Interviewer: The binder covers a surface of helices and loops, rich in arginine, on a DUF6950 domain-containing protein from Caulobacterales.

The target's sequence is: MHPMSIRIAAARAAQARFRGQPLVWGTTDCVRILAFTMRHMRRPLSLAKAGSYRSPAGALKALRRDGHESLVAALDARGLPRITPARAAPADVLAMPGDGGLEALWIVLGNGRALGYHEDSDACCNIEVNYAAALGAWSTWVG

The starting design, a 67-residue minibinder, is: MLTLKFKFDGKTYIKTVDESKEEIVKDSNGEPWMGFVVELDGKDYGLVPDDDYDEEHYNATVIELVQ

Folding the sequences together gives this model.
């Protein structure tokens, strides 16, 4: 299967399963969306266990227990290649500013849009990306 | 197919699941999780990947489903 087709299928699966779901820390949040997307491309990711945190403060505490000051630092430690945010392909991940001292992670959908939680919405949605605001981006496919 | 490793009733199991069937499942408190419905010991349970991967398997946790 062509790598771009794999990426699009994974991003579409994430969109189909998560769009419209409320944010529930530990069970349906941005880390779960990223893990889902990578799992559907057969790429392992290990950040924080599902259900082991129930708040952004809890998530940050779990990251710090594992030696990471932030989600950005944790993604770097996982060895995902850094890329320019505007060049992110479908299924790649963007880190955006977030509330509560934790970055927001969005999954790139293509056409300037990403899947994630926005401060103006209480549910996972499609979001128009301001790439200049991105804290970083990583490739989720190593091919 | 994904290979999941989990504990149920004090014993360790390894199961293969079709990732295309991964879906929102609701636990006994109504909380949504992303995972699979599996039958264990004659009853349906939720099987949630922990996103904690070892060399051979994704680790997973069994949850009670809403009845």
């Amino acid at each position: 299967m062509h790598p771009m087709s794999i990426r699009i299928a994974a991003a579409r699966a994430a969109q189909a399963r998560f769009r419209g779901q409320p944010l529930v820390w530990g069970t349906t949040d941005c880390v779960r969306i990223l893990a889902f997307t990578m799992r559907h491309m057969r790429r392992p990711l290990s950040l924080a266990k599902a259900g082991s945190y129930r708040s952004p403060a809890g998530a940050l505490k779990a990251l710090r227990r594992d030696g990471h000051e932030s989600l950005v630092a944790a993604l770097d430690a996982r060895g995902l290649p850094r890329i320019t945010p505007a060049r992110a392909a479908p299924a790649d991940v963007l880190a955006m500013p977030g509330d509560g001292g934790l970055e927001a992670l969005w999954i790139v959908l293509g056409n300037g849009r990403a899947l994630g939680y926005h401060e103006d919405s209480d549910a996972c949605c499609n979001i128009e990306v301001n790439y200049a605001a991105a804290l970083g981006a990583w490739s989720t496919w190593v091919g | 197919m994904l290979t999941l490793k989990f504990k149920f009733d004090g014993k360790t199991y390894i199961k293969t699941v079709d990732e295309s069937k991964e879906e929102i499942v609701k636990d006994s408190n109504g909380e949504p999780w992303m995972g699979f419905v599996v039958e264990l010991d004659g009853k349906d349970y939720g099987l949630v990947p922990d996103d904690d991967y070892d060399e051979e398997h994704y680790n997973a946790t069994v949850i009670e489903l809403v009845q």

How is each variant judged?

Designer: Against the parent sequence, meaning the best design so far. All structures and outcomes here are computed predictions, and none is confirmed by experiment.

Interviewer: What does the mutation E22M do?

Designer: The variant is expected to be a far weaker binder. From a binder loop, E22 forms a salt bridge with target R39, hydrogen-bonds to H40, rests against F36 and makes a backbone hydrogen bond to R17. With methionine, the binder has no reliable placement, probably because the charged and polar side-chain interactions are gone.

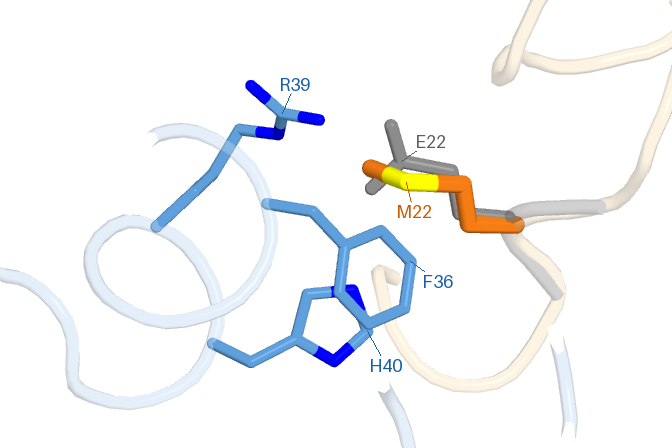
E22M is overlaid on the parent's pose, with the old side chain gray, the new one orange and target F36, R39 and H40 blue. These views use one predicted model apiece and draw its polar contacts as dashes; a bond that most other predictions lack is treated as absent in the text.

Interviewer: How about W33Q, in the binder's fourth strand?

Designer: A much weaker binder is expected. The tryptophan lies against target loop residues T27, A50 and G51, and with glutamine the complex becomes uncertain. Those small residues plausibly offer a shelf for a broad ring, which a slim polar side chain covers poorly.

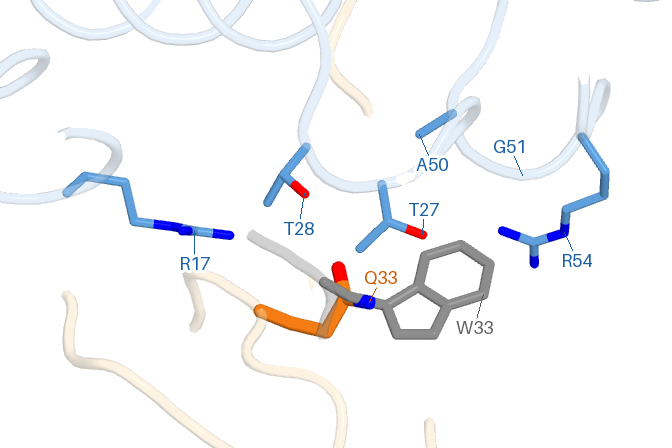
W33Q is shown with target T27, A50 and G51.

Interviewer: And its neighbor, M34W?

Designer: That is expected to be a weaker binder. Methionine nestles against target R17, F18 and F36, whereas tryptophan trades F36 for Q21. Binder E19 and E22 also lose contact with target H40, and binder E31 loses its salt bridge to target R54. The extra bulk seems to disturb the wider fit.

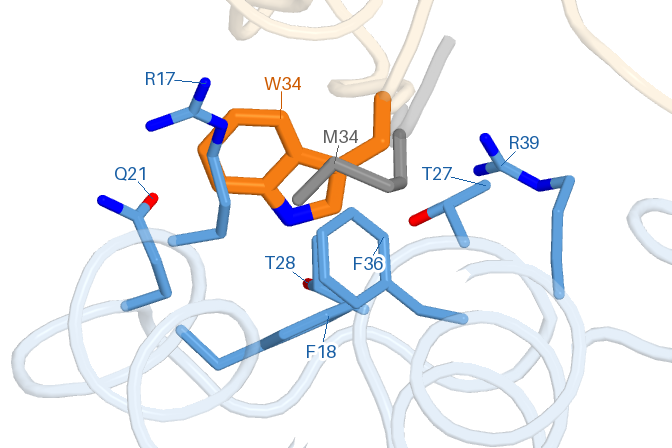
M34W appears among target R17, F18, Q21 and F36.

Interviewer: What happens with W33L?

Designer: Predicted binding is far weaker. No dependable arrangement replaces the one in which tryptophan covers target T27, A50 and G51. Since leucine and glutamine both fare badly, I infer that hydrophobicity alone is insufficient and the ring's size or flatness matters.

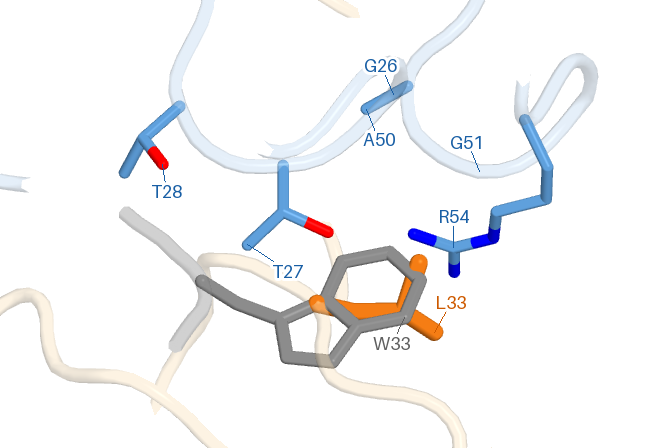
W33L is drawn beside target T27, A50 and G51.

Interviewer: What about L2R, in the first strand?

Designer: This variant is expected to be a much weaker binder. Leucine leans against target R39, and with arginine the binder cannot be placed with confidence. A positive charge so near target R39 and R42 is likely to be repelled.

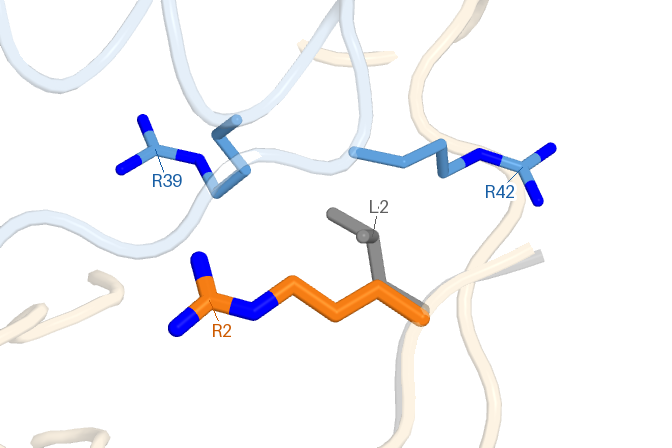
L2R is overlaid on the parent's pose near target R39 and R42.

Interviewer: How does E22Q fare?

Designer: It is expected to bind far more weakly. Glutamine has nearly glutamate's shape and can still hydrogen-bond, but it cannot form the salt bridge to target R39, and no convincing complex emerges. That points to the negative charge as the important feature.

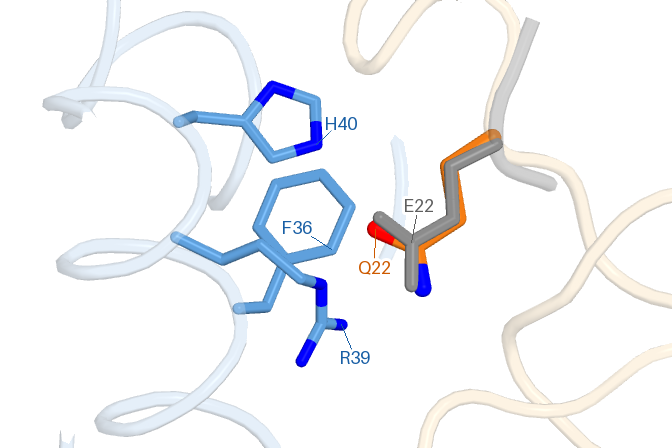
E22Q is superimposed on the parent's pose with target F36, R39 and H40.

Interviewer: What comes of L2F?

Designer: A stronger binder is expected, and this becomes the parent sequence. Where leucine meets only target R39, phenylalanine also reaches H40 and R42. Elsewhere, binder Y58 gains a hydrogen bond to the backbone of target R39, while binder D51 loses touch with target A35. Aromatic rings pair well with arginine and histidine, which may explain the gain.

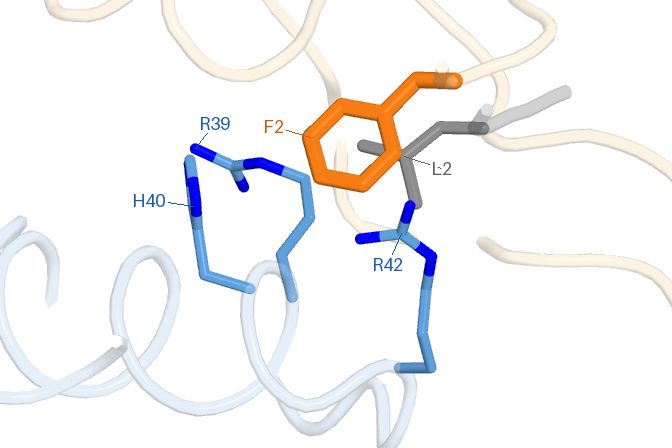
L2F is shown with target R39, H40 and R42.

Interviewer: And E31R, in the fourth strand?

Designer: It is expected to be a stronger binder, so it joins L2F in the parent sequence. Glutamate forms a salt bridge with target R54. Arginine instead hydrogen-bonds to the backbone of target W25 and lies along T27 and R54. These contacts apparently outweigh the lost bridge, the like charge close by, and the loss of a backbone hydrogen bond from binder M1 to target R42.

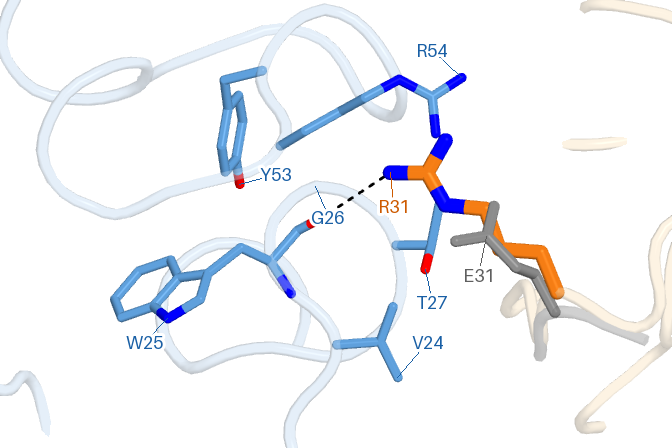
E31R appears beside target W25, T27 and R54.

Interviewer: What does the loop mutation D51G do?

Designer: The expectation is a stronger binder, and the glycine is carried forward. Aspartate forms a salt bridge with target R39 and rests on S46, while glycine only grazes target R32 and S46. The contacts don't explain the improvement, though glycine might let the binder's loop adopt a more relaxed shape.

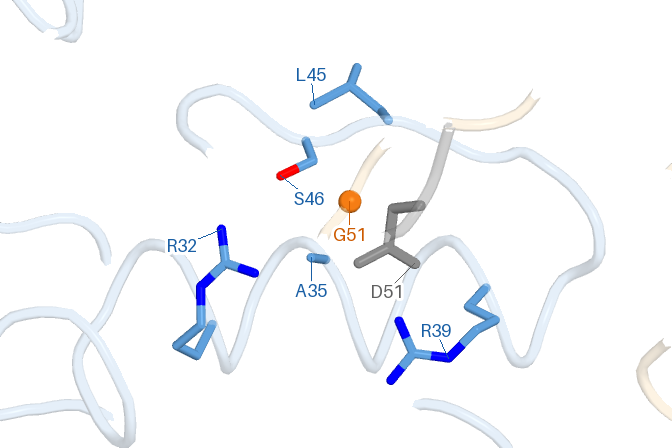
D51G is drawn with target R32, R39 and S46.

Interviewer: How about E22N?

Designer: The variant is expected to be a far weaker binder, and its position on the target is uncertain. Asparagine is neutral and shorter than glutamate, so it probably cannot reproduce the links to target R39 and H40. Like methionine and glutamine here, it removes the charge.

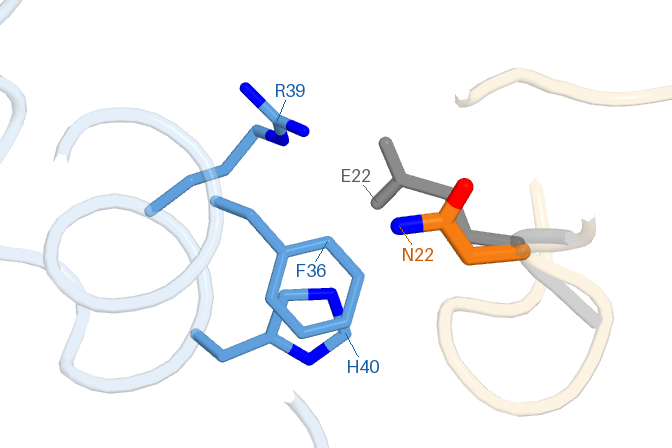
E22N is overlaid on the parent's pose beside target F36, R39 and H40.

Interviewer: What happens with F2W?

Designer: Expected binding is about the same, so phenylalanine stays. Tryptophan keeps the contacts with target R39 and H40 but gives up R42. Either aromatic ring seems to suit this spot, with no benefit from the larger one.

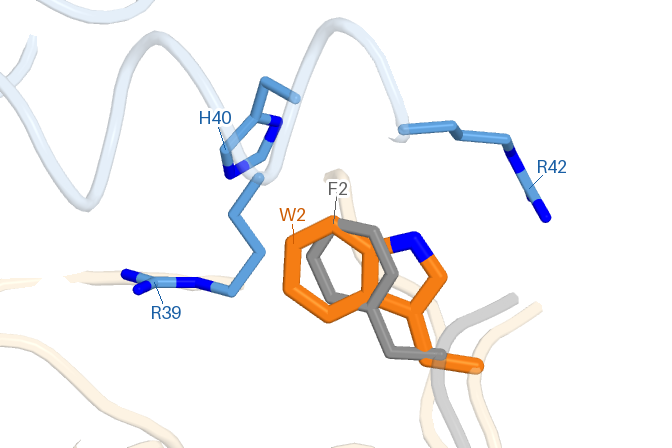
F2W is shown near target R39, H40 and R42.

Interviewer: And P49I, in the fifth strand?

Designer: Neither a stronger nor a weaker binder is expected, and the parent sequence keeps proline. Isoleucine sits against target R39 as proline does, and binder R31 picks up a contact with target V24. Proline's ring therefore doesn't appear essential here.

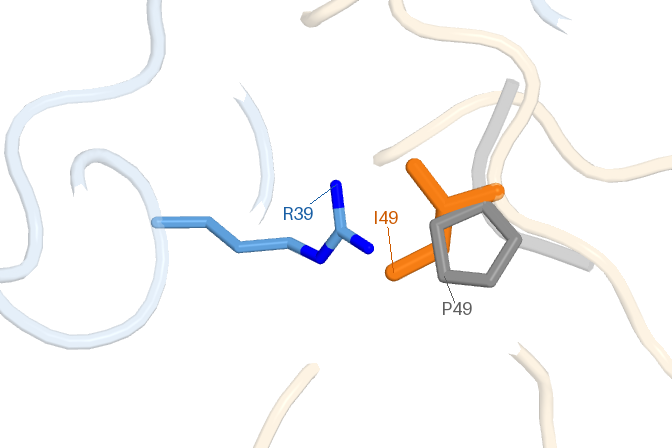
P49I appears next to target R39.

Interviewer: What does D50N change?

Designer: It is expected to be a comparable binder, and it isn't adopted. Both residues make a hydrogen bond from the binder loop's backbone to the backbone of target A50. Asparagine drops the contact with target K49, but binder D52 now meets that lysine and forms a salt bridge, perhaps compensating. Binder R31 also gains contact with target V24.

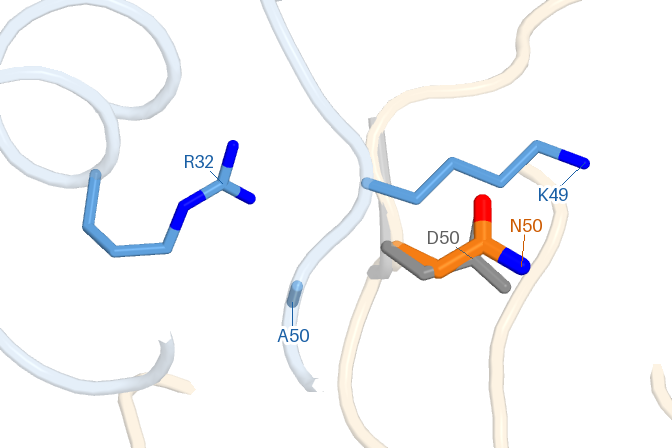
D50N is drawn with target R32, K49 and A50.

Interviewer: How does P32K turn out?

Designer: A far weaker binder is predicted. This fourth-strand proline fits against target V24 and T28, and its backbone hydrogen-bonds to T27. Lysine leaves the binder without a trustworthy placement. Losing a compact, rigid residue could be responsible, as could adding positive charge near a basic surface.

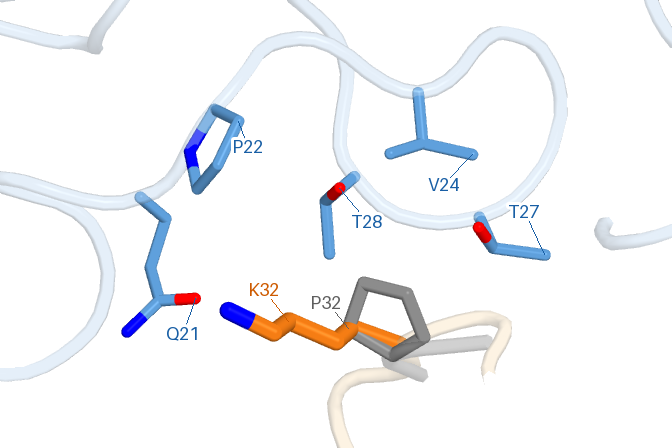
P32K is superimposed on the parent's pose with target V24, T27 and T28.

Interviewer: What about Y53F, in a binder loop?

Designer: Predicted binding is essentially unchanged, so tyrosine remains. Both rings rest on target P44, suggesting that the ring supplies the contact and the hydroxyl adds little.

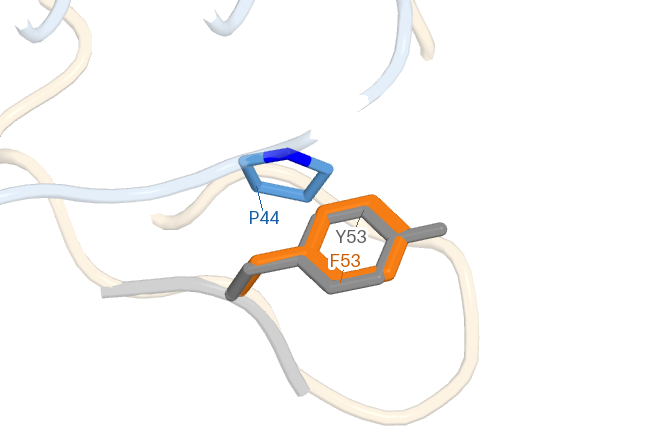
Binder mutation Y53F is shown beside target P44.

Interviewer: What is the effect of M34I?

Designer: That variant is expected to be a much weaker binder, with no clear way of sitting on the target. Methionine's flexible, unbranched chain fits against target R17, F18 and F36. Isoleucine branches near the backbone and may be unable to follow that path. Together with the tryptophan result, this suggests a site that is selective about shape.

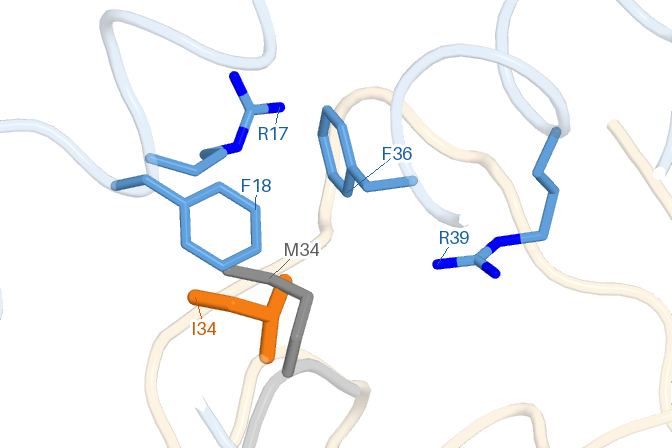
M34I is overlaid on the parent's pose among target R17, F18 and F36.

Interviewer: And R31S?

Designer: Binding is expected to be far weaker, and the modelled complex is unreliable. Serine is probably too short to reach the backbone of target W25 or lie along T27 and R54 as arginine does. It also lacks the charge that lets the original glutamate pair with target R54.

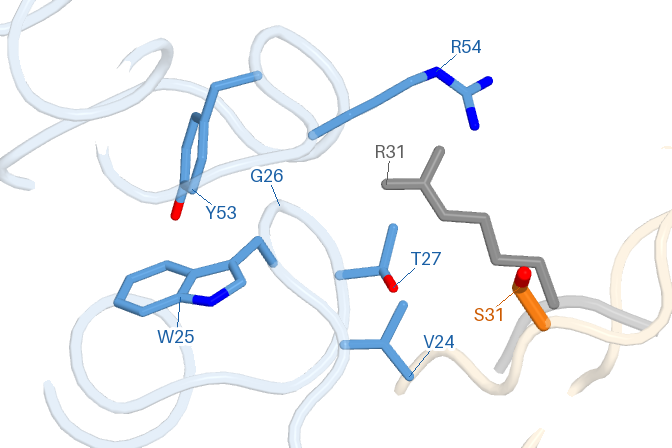
R31S is superimposed on the parent's pose near target W25, T27 and R54.

Interviewer: What comes of P49F?

Designer: It is expected to be a far weaker binder. Phenylalanine touches target R39, just as proline does, so the contacts leave the drop unexplained. Since isoleucine is tolerated, the aromatic ring may simply be too large.

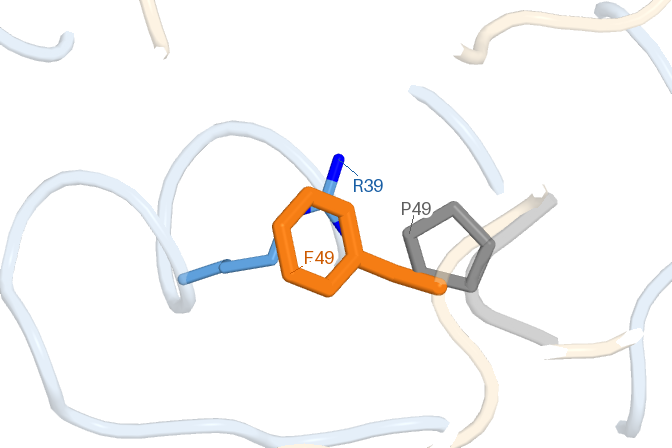
P49F is drawn next to target R39.

Interviewer: Which design is best overall?

Designer: The one carrying L2F, E31R and D51G. It is expected to be a far stronger binder than the starting design, and its interface is predicted with confidence.

Its sequence is: MFTLKFKFDGKTYIKTVDESKEEIVKDSNGRPWMGFVVELDGKDYGLVPDGDYDEEHYNATVIELVQ

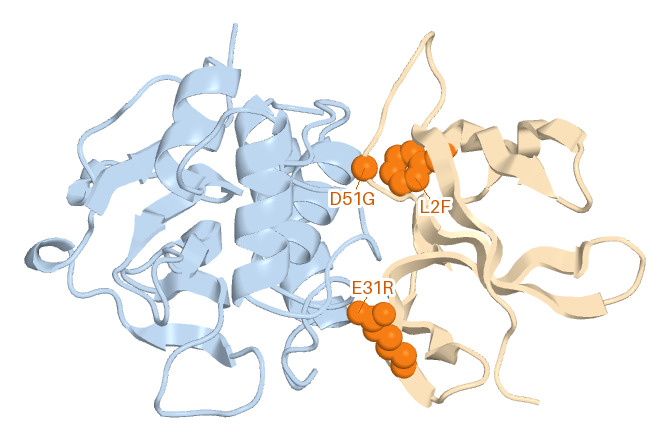
The whole complex has the target in pale blue and the binder in pale orange, with orange spheres marking L2F, E31R and D51G.

Interviewer: So what does this target want from a binder?

Designer: Against the target's helices, the predictions favor glutamate at binder position 22 to engage target R39 and H40, and flexible methionine at 34 against target R17, F18 and F36. They also favor an aromatic ring at binder position 2, where phenylalanine and tryptophan do about equally well.

Against the target's loops, they favor a run of three binder residues: a long arginine at 31 that reaches the backbone of target W25, a compact proline at 32 and a broad tryptophan at 33. Glycine is preferred to aspartate at binder position 51. Other binder positions allow some latitude, with proline or isoleucine at 49, aspartate or asparagine at 50, and tyrosine or phenylalanine at 53.

The predictions argue against neutral replacements at 22, smaller side chains at 33, bulky or branched ones at 34, serine at 31, phenylalanine at 49, and positive charge at 2 or 32. Although the surface is rich in arginine, each salt bridge needs judging separately: predicted binding depends heavily on the binder's E22, yet improves when its E31 gives way to arginine and its D51 to glycine.